Designing a minibinder against an Hpt domain

The site on this Hpt domain-containing protein from Pseudomonadaceae poses a problem of mixed chemistry. Its mostly helical surface sets nonpolar side chains among charged ones, and covering one kind means reckoning with the other. All structures and effects here are computational: a predicted interface, rather than a measurement, decides each outcome.

Target sequence: MVERLEREIMNRPRVFPLRGERGGNGNAPPRTLLRMASGDPQALIGLLSEVVRSNRSDRDGLIRCYGLCDRKAVARFAHRLKGGARVVGDLGLANACLALERAALEAGRMEASYEVVILELERLERILLAAHERLAESSSVSIPA

The binder has 63 residues and starts as: MKELQIEFQELIEMLERKKSVSSKSFRLLFEIKDVVYGTSDDGDVSVDRAKKLIDELKEMLDE

Structure prediction before any mutation:
Amino acid sequence: MVERLEREIMNRPRVFPLRGERGGNGNAPPRTLLRMASGDPQALIGLLSEVVRSNRSDRDGLIRCYGLCDRKAVARFAHRLKGGARVVGDLGLANACLALERAALEAGRMEASYEVVILELERLERILLAAHERLAESSSVSIPA
Amino acid sequence: MKELQIEFQELIEMLERKKSVSSKSFRLLFEIKDVVYGTSDDGDVSVDRAKKLIDELKEMLDE
């Protein structure tokens, strides 16, 4: 059962990106997320919810501190988000968070890297929520006995 | 601090070589993330605690 969920996630139809810059190759779910699907499905459902909740909390903090021009706090929230991105294997988000963290600490311009972080967080959340929904539906349907 | 982040990256690379990862292993990895990345340099990162958790996860992955 878990192996079949893993296969379904891998075979999911790609979302075609609109014409944009390069770096839009992130159509596949992060590989670490796919490997987690072979574990305990109920524990994984809870863990996906926890990652989404954690990312939302840190994103909200980032947005607030960016609006206040609190560069040290922006760097702290970017650092936290970078760690979460590495856990799920989202290299695009991790790289964006690193760029924002550096810009904040080095008195550089933050707007471009900040916008990329927000966009990558939205993309990751859609992937995590879709995986959560699929696991939740499969678990409740697959347990008749 | 930089050493802990390097070890954390090594853990991720070990996990990426596995065919499957238990929920316990992922929960440990997520806890390690909170210790290593939970605060900036001013944060109260417990080097001892992070090293113990990293070692524990490495042992689980070697099984």

This first working design has no reliable predicted placement on the target. Mutations are carried forward only when they improve on the working design.

Should Q5M+F8I+Y37F be made, predicted recognition of the target deteriorates. Binder positions 5 and 8 lie in helix 1, and position 37 in helix 2. Neither version settles convincingly on the target, so contacts cannot explain the decline.

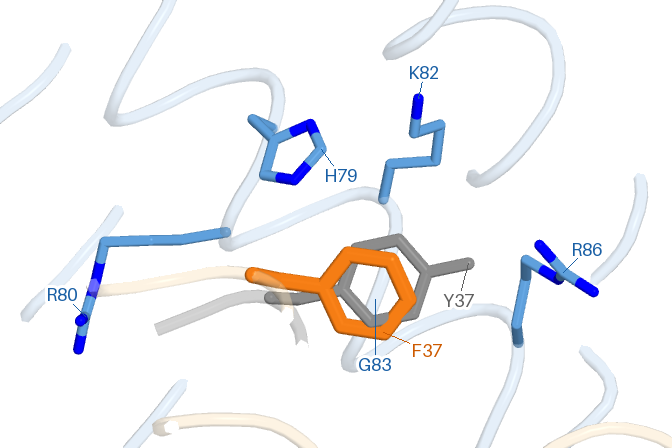
Y37F is shown with target His79, Lys82 and Gly83, with the old side chain gray, the new one orange and target residues blue. Dashes in these pictures mark polar contacts in a single prediction; the discussion ignores those that don't recur across predictions.

Y37F alone makes predicted binding about the same. Removing the hydroxyl from binder Tyr37 leaves the placement unresolved. The previous decline therefore probably involves the helix 1 mutations.

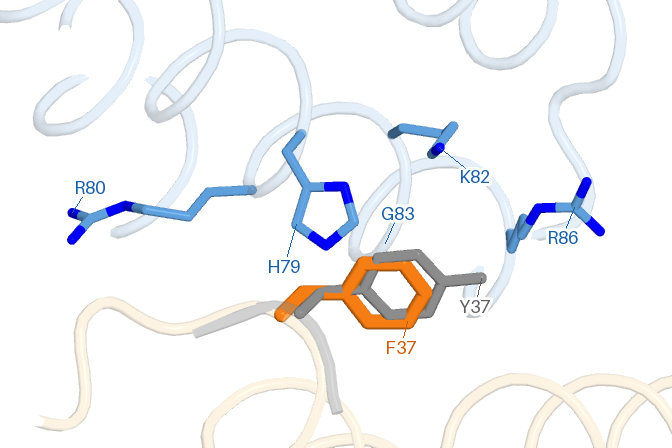
Y37F is shown with target His79, Arg80, Lys82, Gly83 and Arg86.

For S20Q+G38Y, the computed binding outlook is neutral. Both mutations put larger side chains into binder loops, but no definite interface emerges.

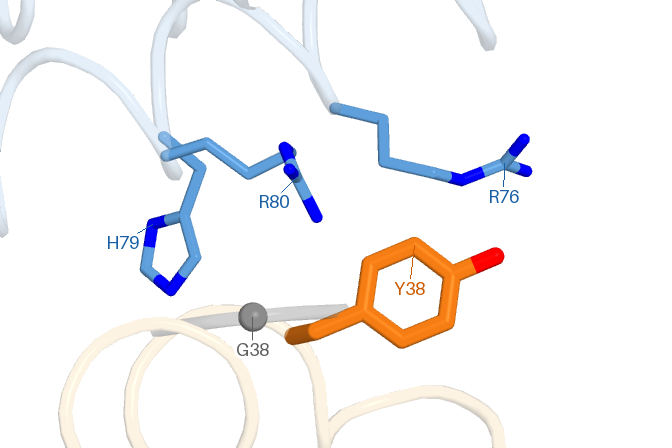
G38Y is shown with target Arg76, His79 and Arg80.

Should L29A+Y37F+G38S be made, modelled recognition continues essentially unaltered. Trimming side chains in helix 2 and adding a serine just beyond it still gives no dependable placement. The starting sequence remains the working design.

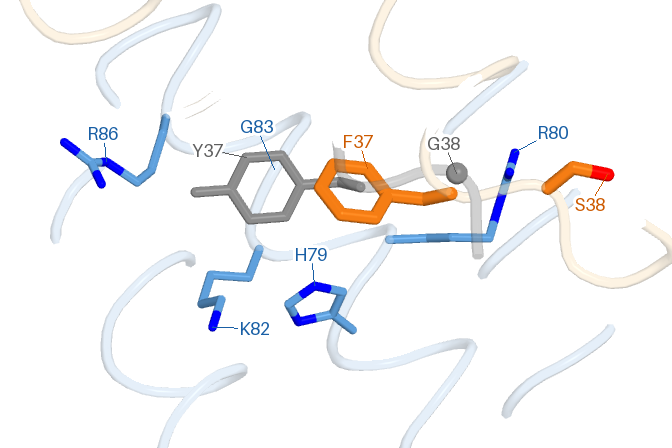
Y37F+G38S is shown with target His79, Arg80 and Gly83.

S20K makes predicted binding stronger. The binder now takes a defined position, with Lys20, in the loop between helices 1 and 2, just grazing target Ser38. So faint a contact does not explain the gain. Lys20 enters the working design.

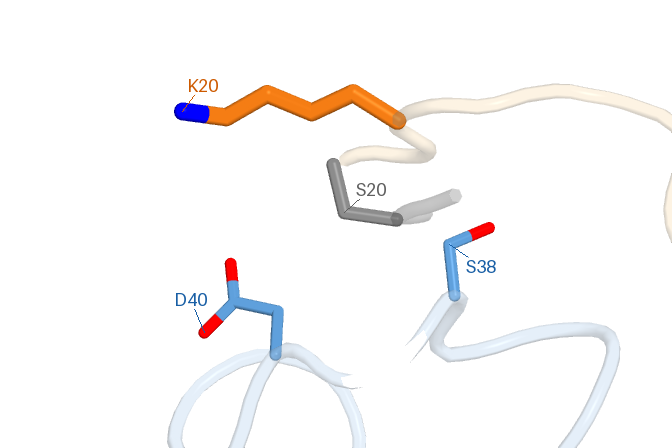
S20K is shown with target Ser38 and Asp40, with the old binder overlaid on the new pose.

For E16R+G38S+S40Y, the predicted binding outlook is neutral. In helix 1, binder Arg16 keeps the glutamate's hydrogen bond and packing with target Thr32 but leaves target Arg35. Binder Ser38 hydrogen-bonds to target Arg80. Binder Tyr40, at a previously idle loop position, lies against target Ala75, Arg76 and His79 and hydrogen-bonds to the target's Glu101 and Ala75 backbone. Added contacts need not add up to a better design, and these mutations are dropped.

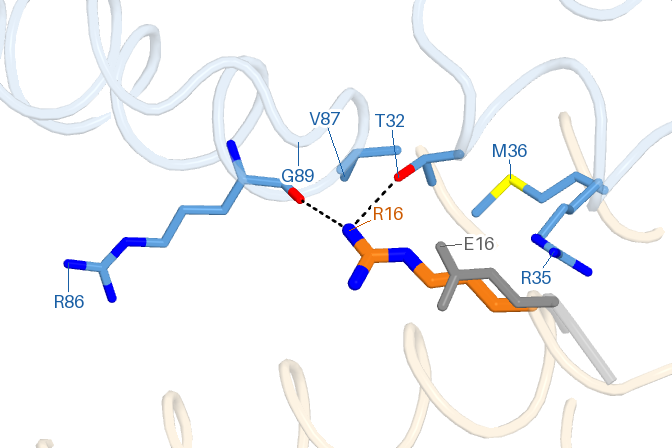
E16R is shown with target Thr32, Arg35 and Met36.

Should Q9E+L15M be made, predicted recognition improves greatly. In helix 1, binder Gln9 only brushes target Arg86, whereas Glu9 rests against it and forms salt bridges with both target Arg19 and Arg86. Glutamate has about the reach of glutamine but adds a charge that suits arginines. Binder Met15 covers target Met36, as the leucine does. Elsewhere, binder Ile12, Val21 and Phe26 gain packing with target Arg19, Met36 and Leu33, respectively, while some other contacts lapse. The salt bridges are a plausible cause, although neither mutation is tested alone. Both are carried forward.

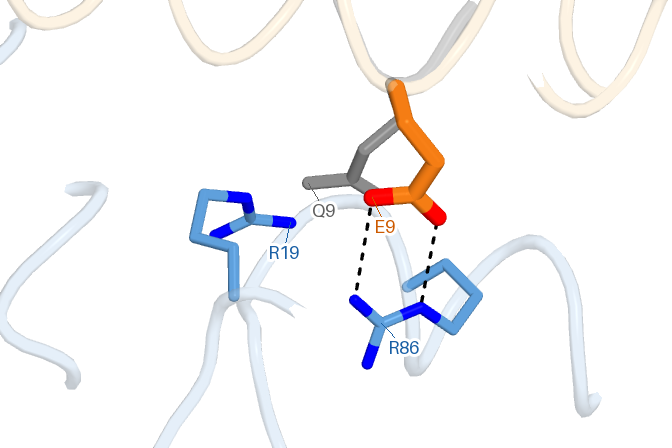
Q9E is shown with target Arg19 and Arg86.

E9Y makes predicted binding much weaker. Binder Tyr9 gives up the salt bridges and turns toward target Ile9 and Arg14, hydrogen-bonding to the backbone of target Arg12. Binder Ile12 also parts from target Arg19. This single mutation suggests that a neutral ring cannot replace a carboxylate between the arginines.

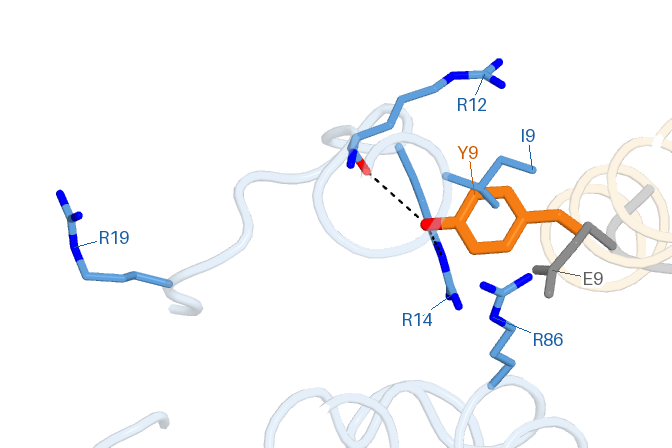
E9Y is shown with target Ile9, Arg12, Arg14, Arg19 and Arg86.

For F26Y, the computed binding outlook is negative. Binder Phe26, in helix 2, nestles among target Leu33, Met36, Leu47, Glu50, Val51 and Val87, a largely nonpolar pocket. Tyrosine reaches only target Thr32 and Met36, the binder shifts, and its Glu9 loses the bridge to target Arg19. Burying a hydroxyl in this pocket is probably costly.

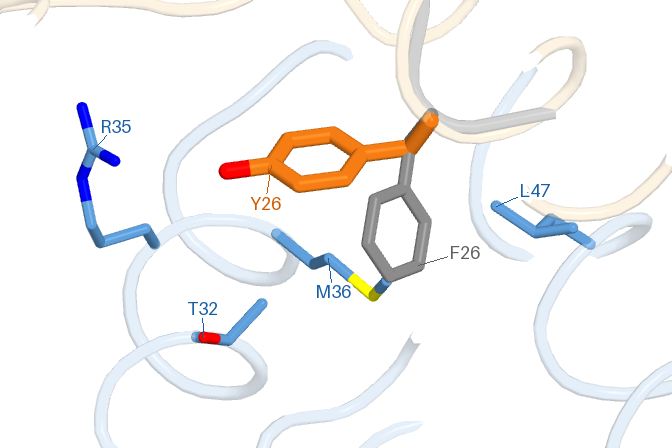
F26Y is shown with target Thr32, Met36 and Leu47, with the old binder overlaid on the new pose.

Should Y37F be made in the present working design, predicted recognition deteriorates sharply. The ring still lies on target His79 and Gly83, so its own contacts do not explain the loss. Farther away, binder Glu9 and Ile12 disengage from target Arg19, and binder Glu16 stops packing against target Arg35. A mutation that is neutral in an unplaced binder can matter once an interface exists.

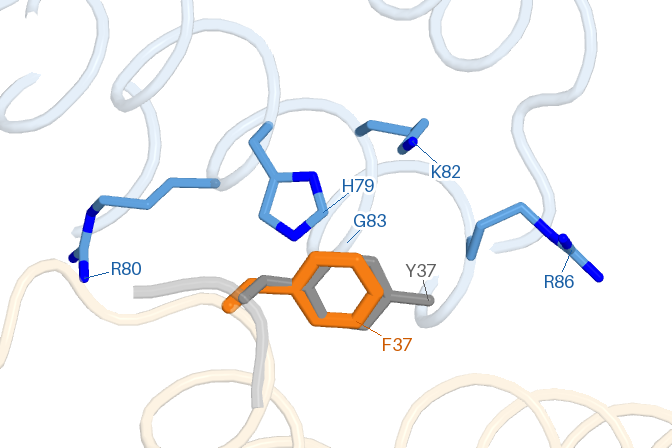
Y37F is shown with target His79, Lys82, Gly83 and Arg86.

F26L makes modelled binding much weaker. Binder Leu26 touches only target Leu33 and Ala37. The binder moves, and its Glu9 and Ile12 lose their hold on target Arg19. Taken with the tyrosine result, this suggests that the pocket needs both the broad shape of a ring and a nonpolar tip.

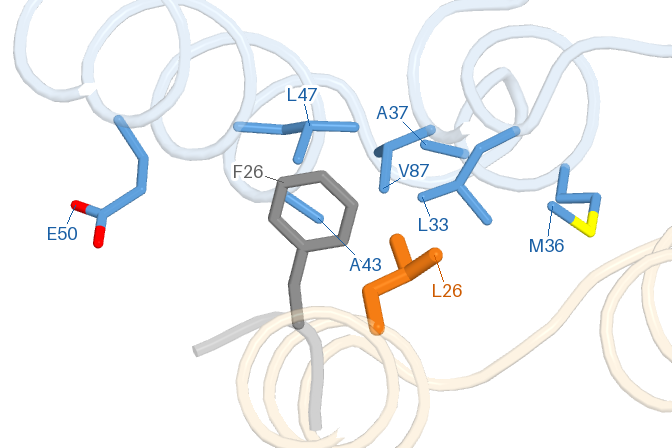
F26L is shown with target Leu33, Met36, Ala37 and Leu47.

For E9D+E16K+K19R, the predicted binding outlook is strongly negative. The shorter binder Asp9 pairs with target Arg86 but no longer with target Arg19. Binder Glu16 by now forms salt bridges with target Arg19 and Arg35, and lysine forfeits these along with the hydrogen bond to target Thr32. At binder loop position 19, packing against target Ser38 gives way to a backbone hydrogen bond. Poorer charge pairing is a likely cause, but the blame cannot be divided.

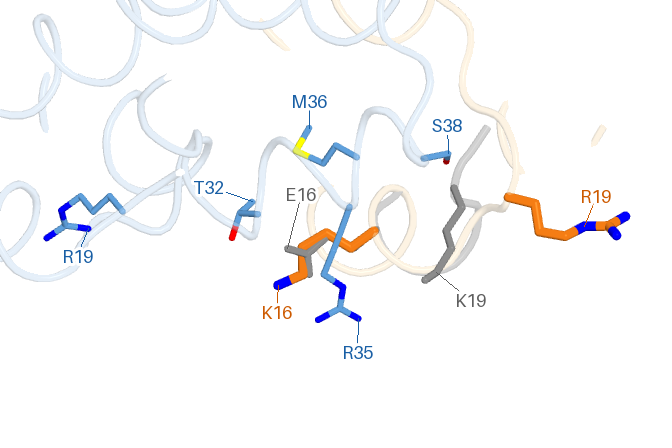
E16K+K19R is shown with target Arg19, Thr32, Arg35 and Ser38.

Should E3K+K19G+G38S be made, computed recognition improves. Binder position 3, in helix 1, has no lasting contact either way. Binder Gly19 only skims target Arg35, Met36 and Ser38, giving up the lysine's packing, while binder Ser38 loses the glycine's backbone hydrogen bond to target Arg76. However, binder Lys20 gains a backbone hydrogen bond to target Ser38. Glycine may let that loop settle better, but no mutation is isolated. All three join the working design.

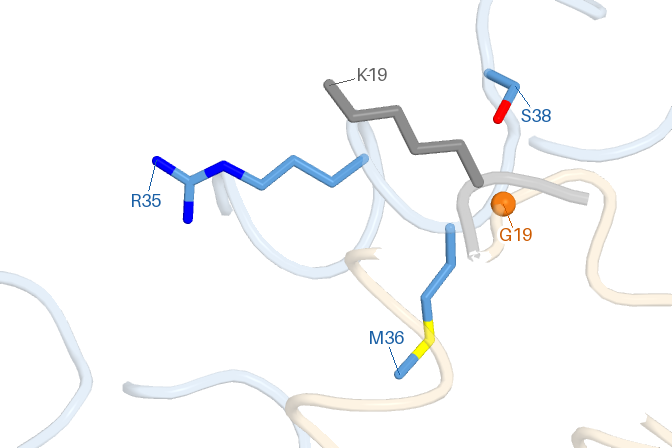
K19G is shown with target Arg35, Met36 and Ser38.

I12V+K20R+K33E makes predicted binding much weaker. Binder Lys33, in helix 2, forms a salt bridge with target Asp58, hydrogen-bonds to the backbone of target Arg80 despite their like charges, and lies across target Gly83, Gly84 and Val87. Glutamate can supply neither polar interaction and scarcely meets the surface. The smaller binder Val12 loses firm packing against target Arg19 and Val87, and binder Arg20 keeps the backbone bond to target Met36 but not to target Ser38. The charge reversal is a reasonable suspect, though any of these may contribute.

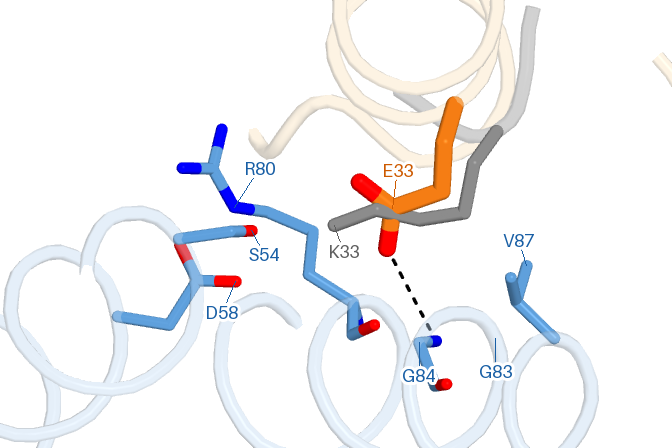
K33E is shown with target Asp58, Arg80, Gly83 and Gly84.

For I6V+F26Y, the modelled binding outlook is strongly negative. Shortening binder Ile6 in helix 1 removes its contact with target Phe16, and binder Tyr26 retains only target Met36 from the pocket. The binder shifts, as it does with F26Y alone, so the valine's share in the loss is unclear.

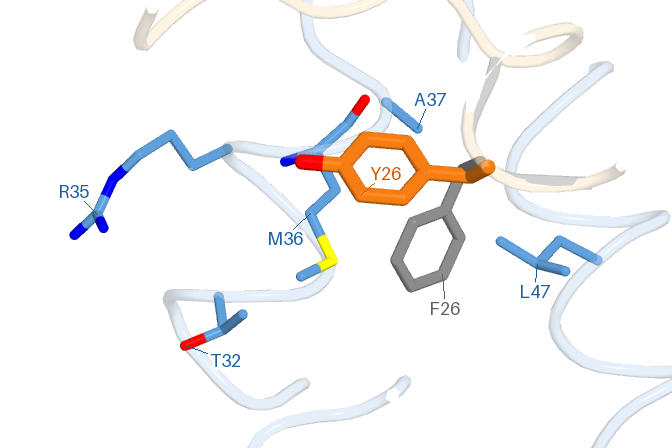
F26Y is shown with target Met36, Ala37 and Leu47, with the old binder overlaid on the new pose.

Should E9M+E13W be made, predicted recognition deteriorates. Binder Met9 still leans on target Arg86 but cannot form salt bridges. One helical turn along, binder Glu13 rests against target Arg19, whereas tryptophan finds no stable partner. The result fits a preference for acids here, without separating the two mutations.

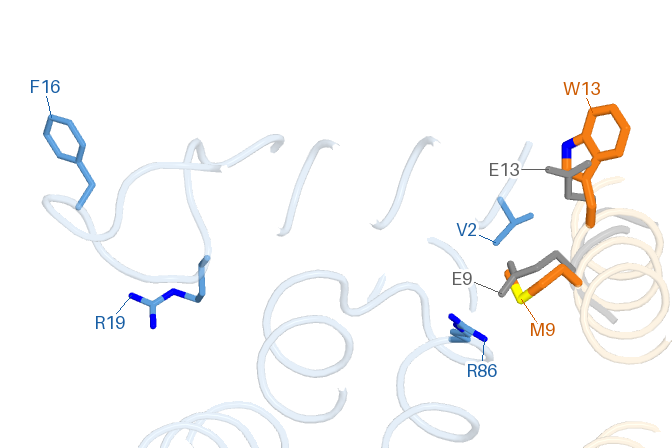
E9M+E13W is shown with target Phe16, Arg19 and Arg86.

D34Y makes predicted binding much weaker. Binder Asp34, in helix 2, forms a salt bridge with target Arg80 while sitting near the like charge of target Asp58. Tyrosine removes that repulsion, packs against both residues, and hydrogen-bonds to target Ser54 and Asp58. Yet the salt bridge disappears, as does the bond from binder Lys33 to the target's Arg80 backbone. These losses apparently outweigh the new contacts.

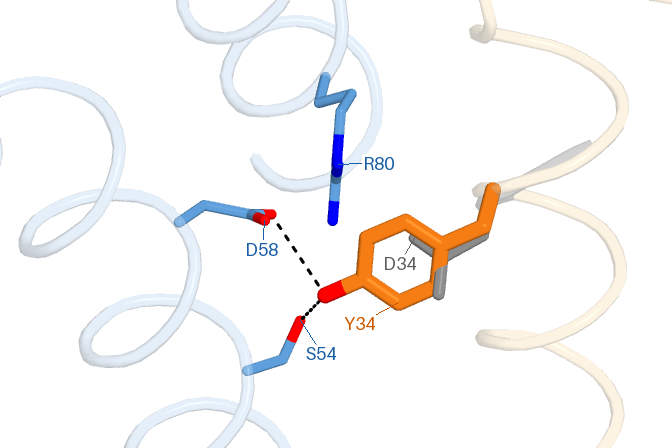
D34Y is shown with target Ser54, Asp58 and Arg80.

The best design overall carries E3K+Q9E+L15M+K19G+S20K+G38S. Its interface is confidently modelled, and its predicted binding is far better than that of the start.

Its sequence is: MKKLQIEFEELIEMMERKGKVSSKSFRLLFEIKDVVYSTSDDGDVSVDRAKKLIDELKEMLDE

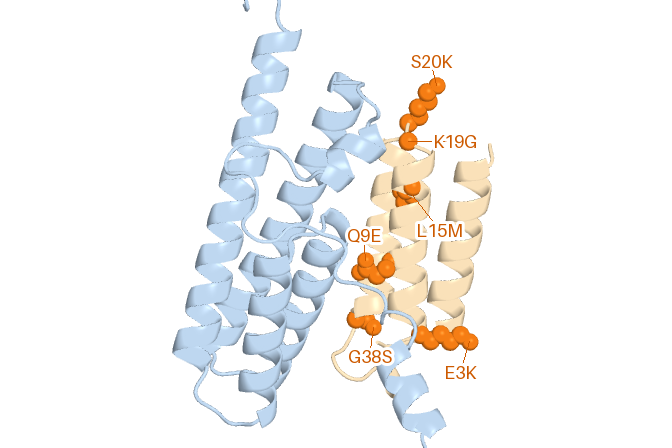
The whole final complex is shown with the target pale blue, the binder pale orange and side chains that differ from the start as orange spheres.

The predictions favor a binder that fills the target's nonpolar pocket and matches the charges around it. On helix 1, they favor glutamate at position 9 for target Arg19 and Arg86, with binder Glu16 bridging target Arg19 and Arg35. Nonpolar binder residues support these acids: Ile6 meets target Phe16, Phe8 and Ile12 meet target Val87, and Met15 meets target Met36. The following loop, with Gly19, Lys20 and Val21, holds target Met36 and Ser38 largely through backbone hydrogen bonds.

On helix 2, the predictions favor Phe26 in the pocket, with Leu29 and Phe30 packing nearby, then Lys33 for target Asp58, Asp34 for target Arg80, and Tyr37 over target His79, Lys82 and Gly83. Single mutations argue against tyrosine at binder positions 9, 26 and 34, leucine at 26, and phenylalanine at 37 once the interface has formed. Combined mutations warn, less specifically, against reversing the charges at positions 16 and 33 in that interface, or shortening the side chains at 6, 9 and 12.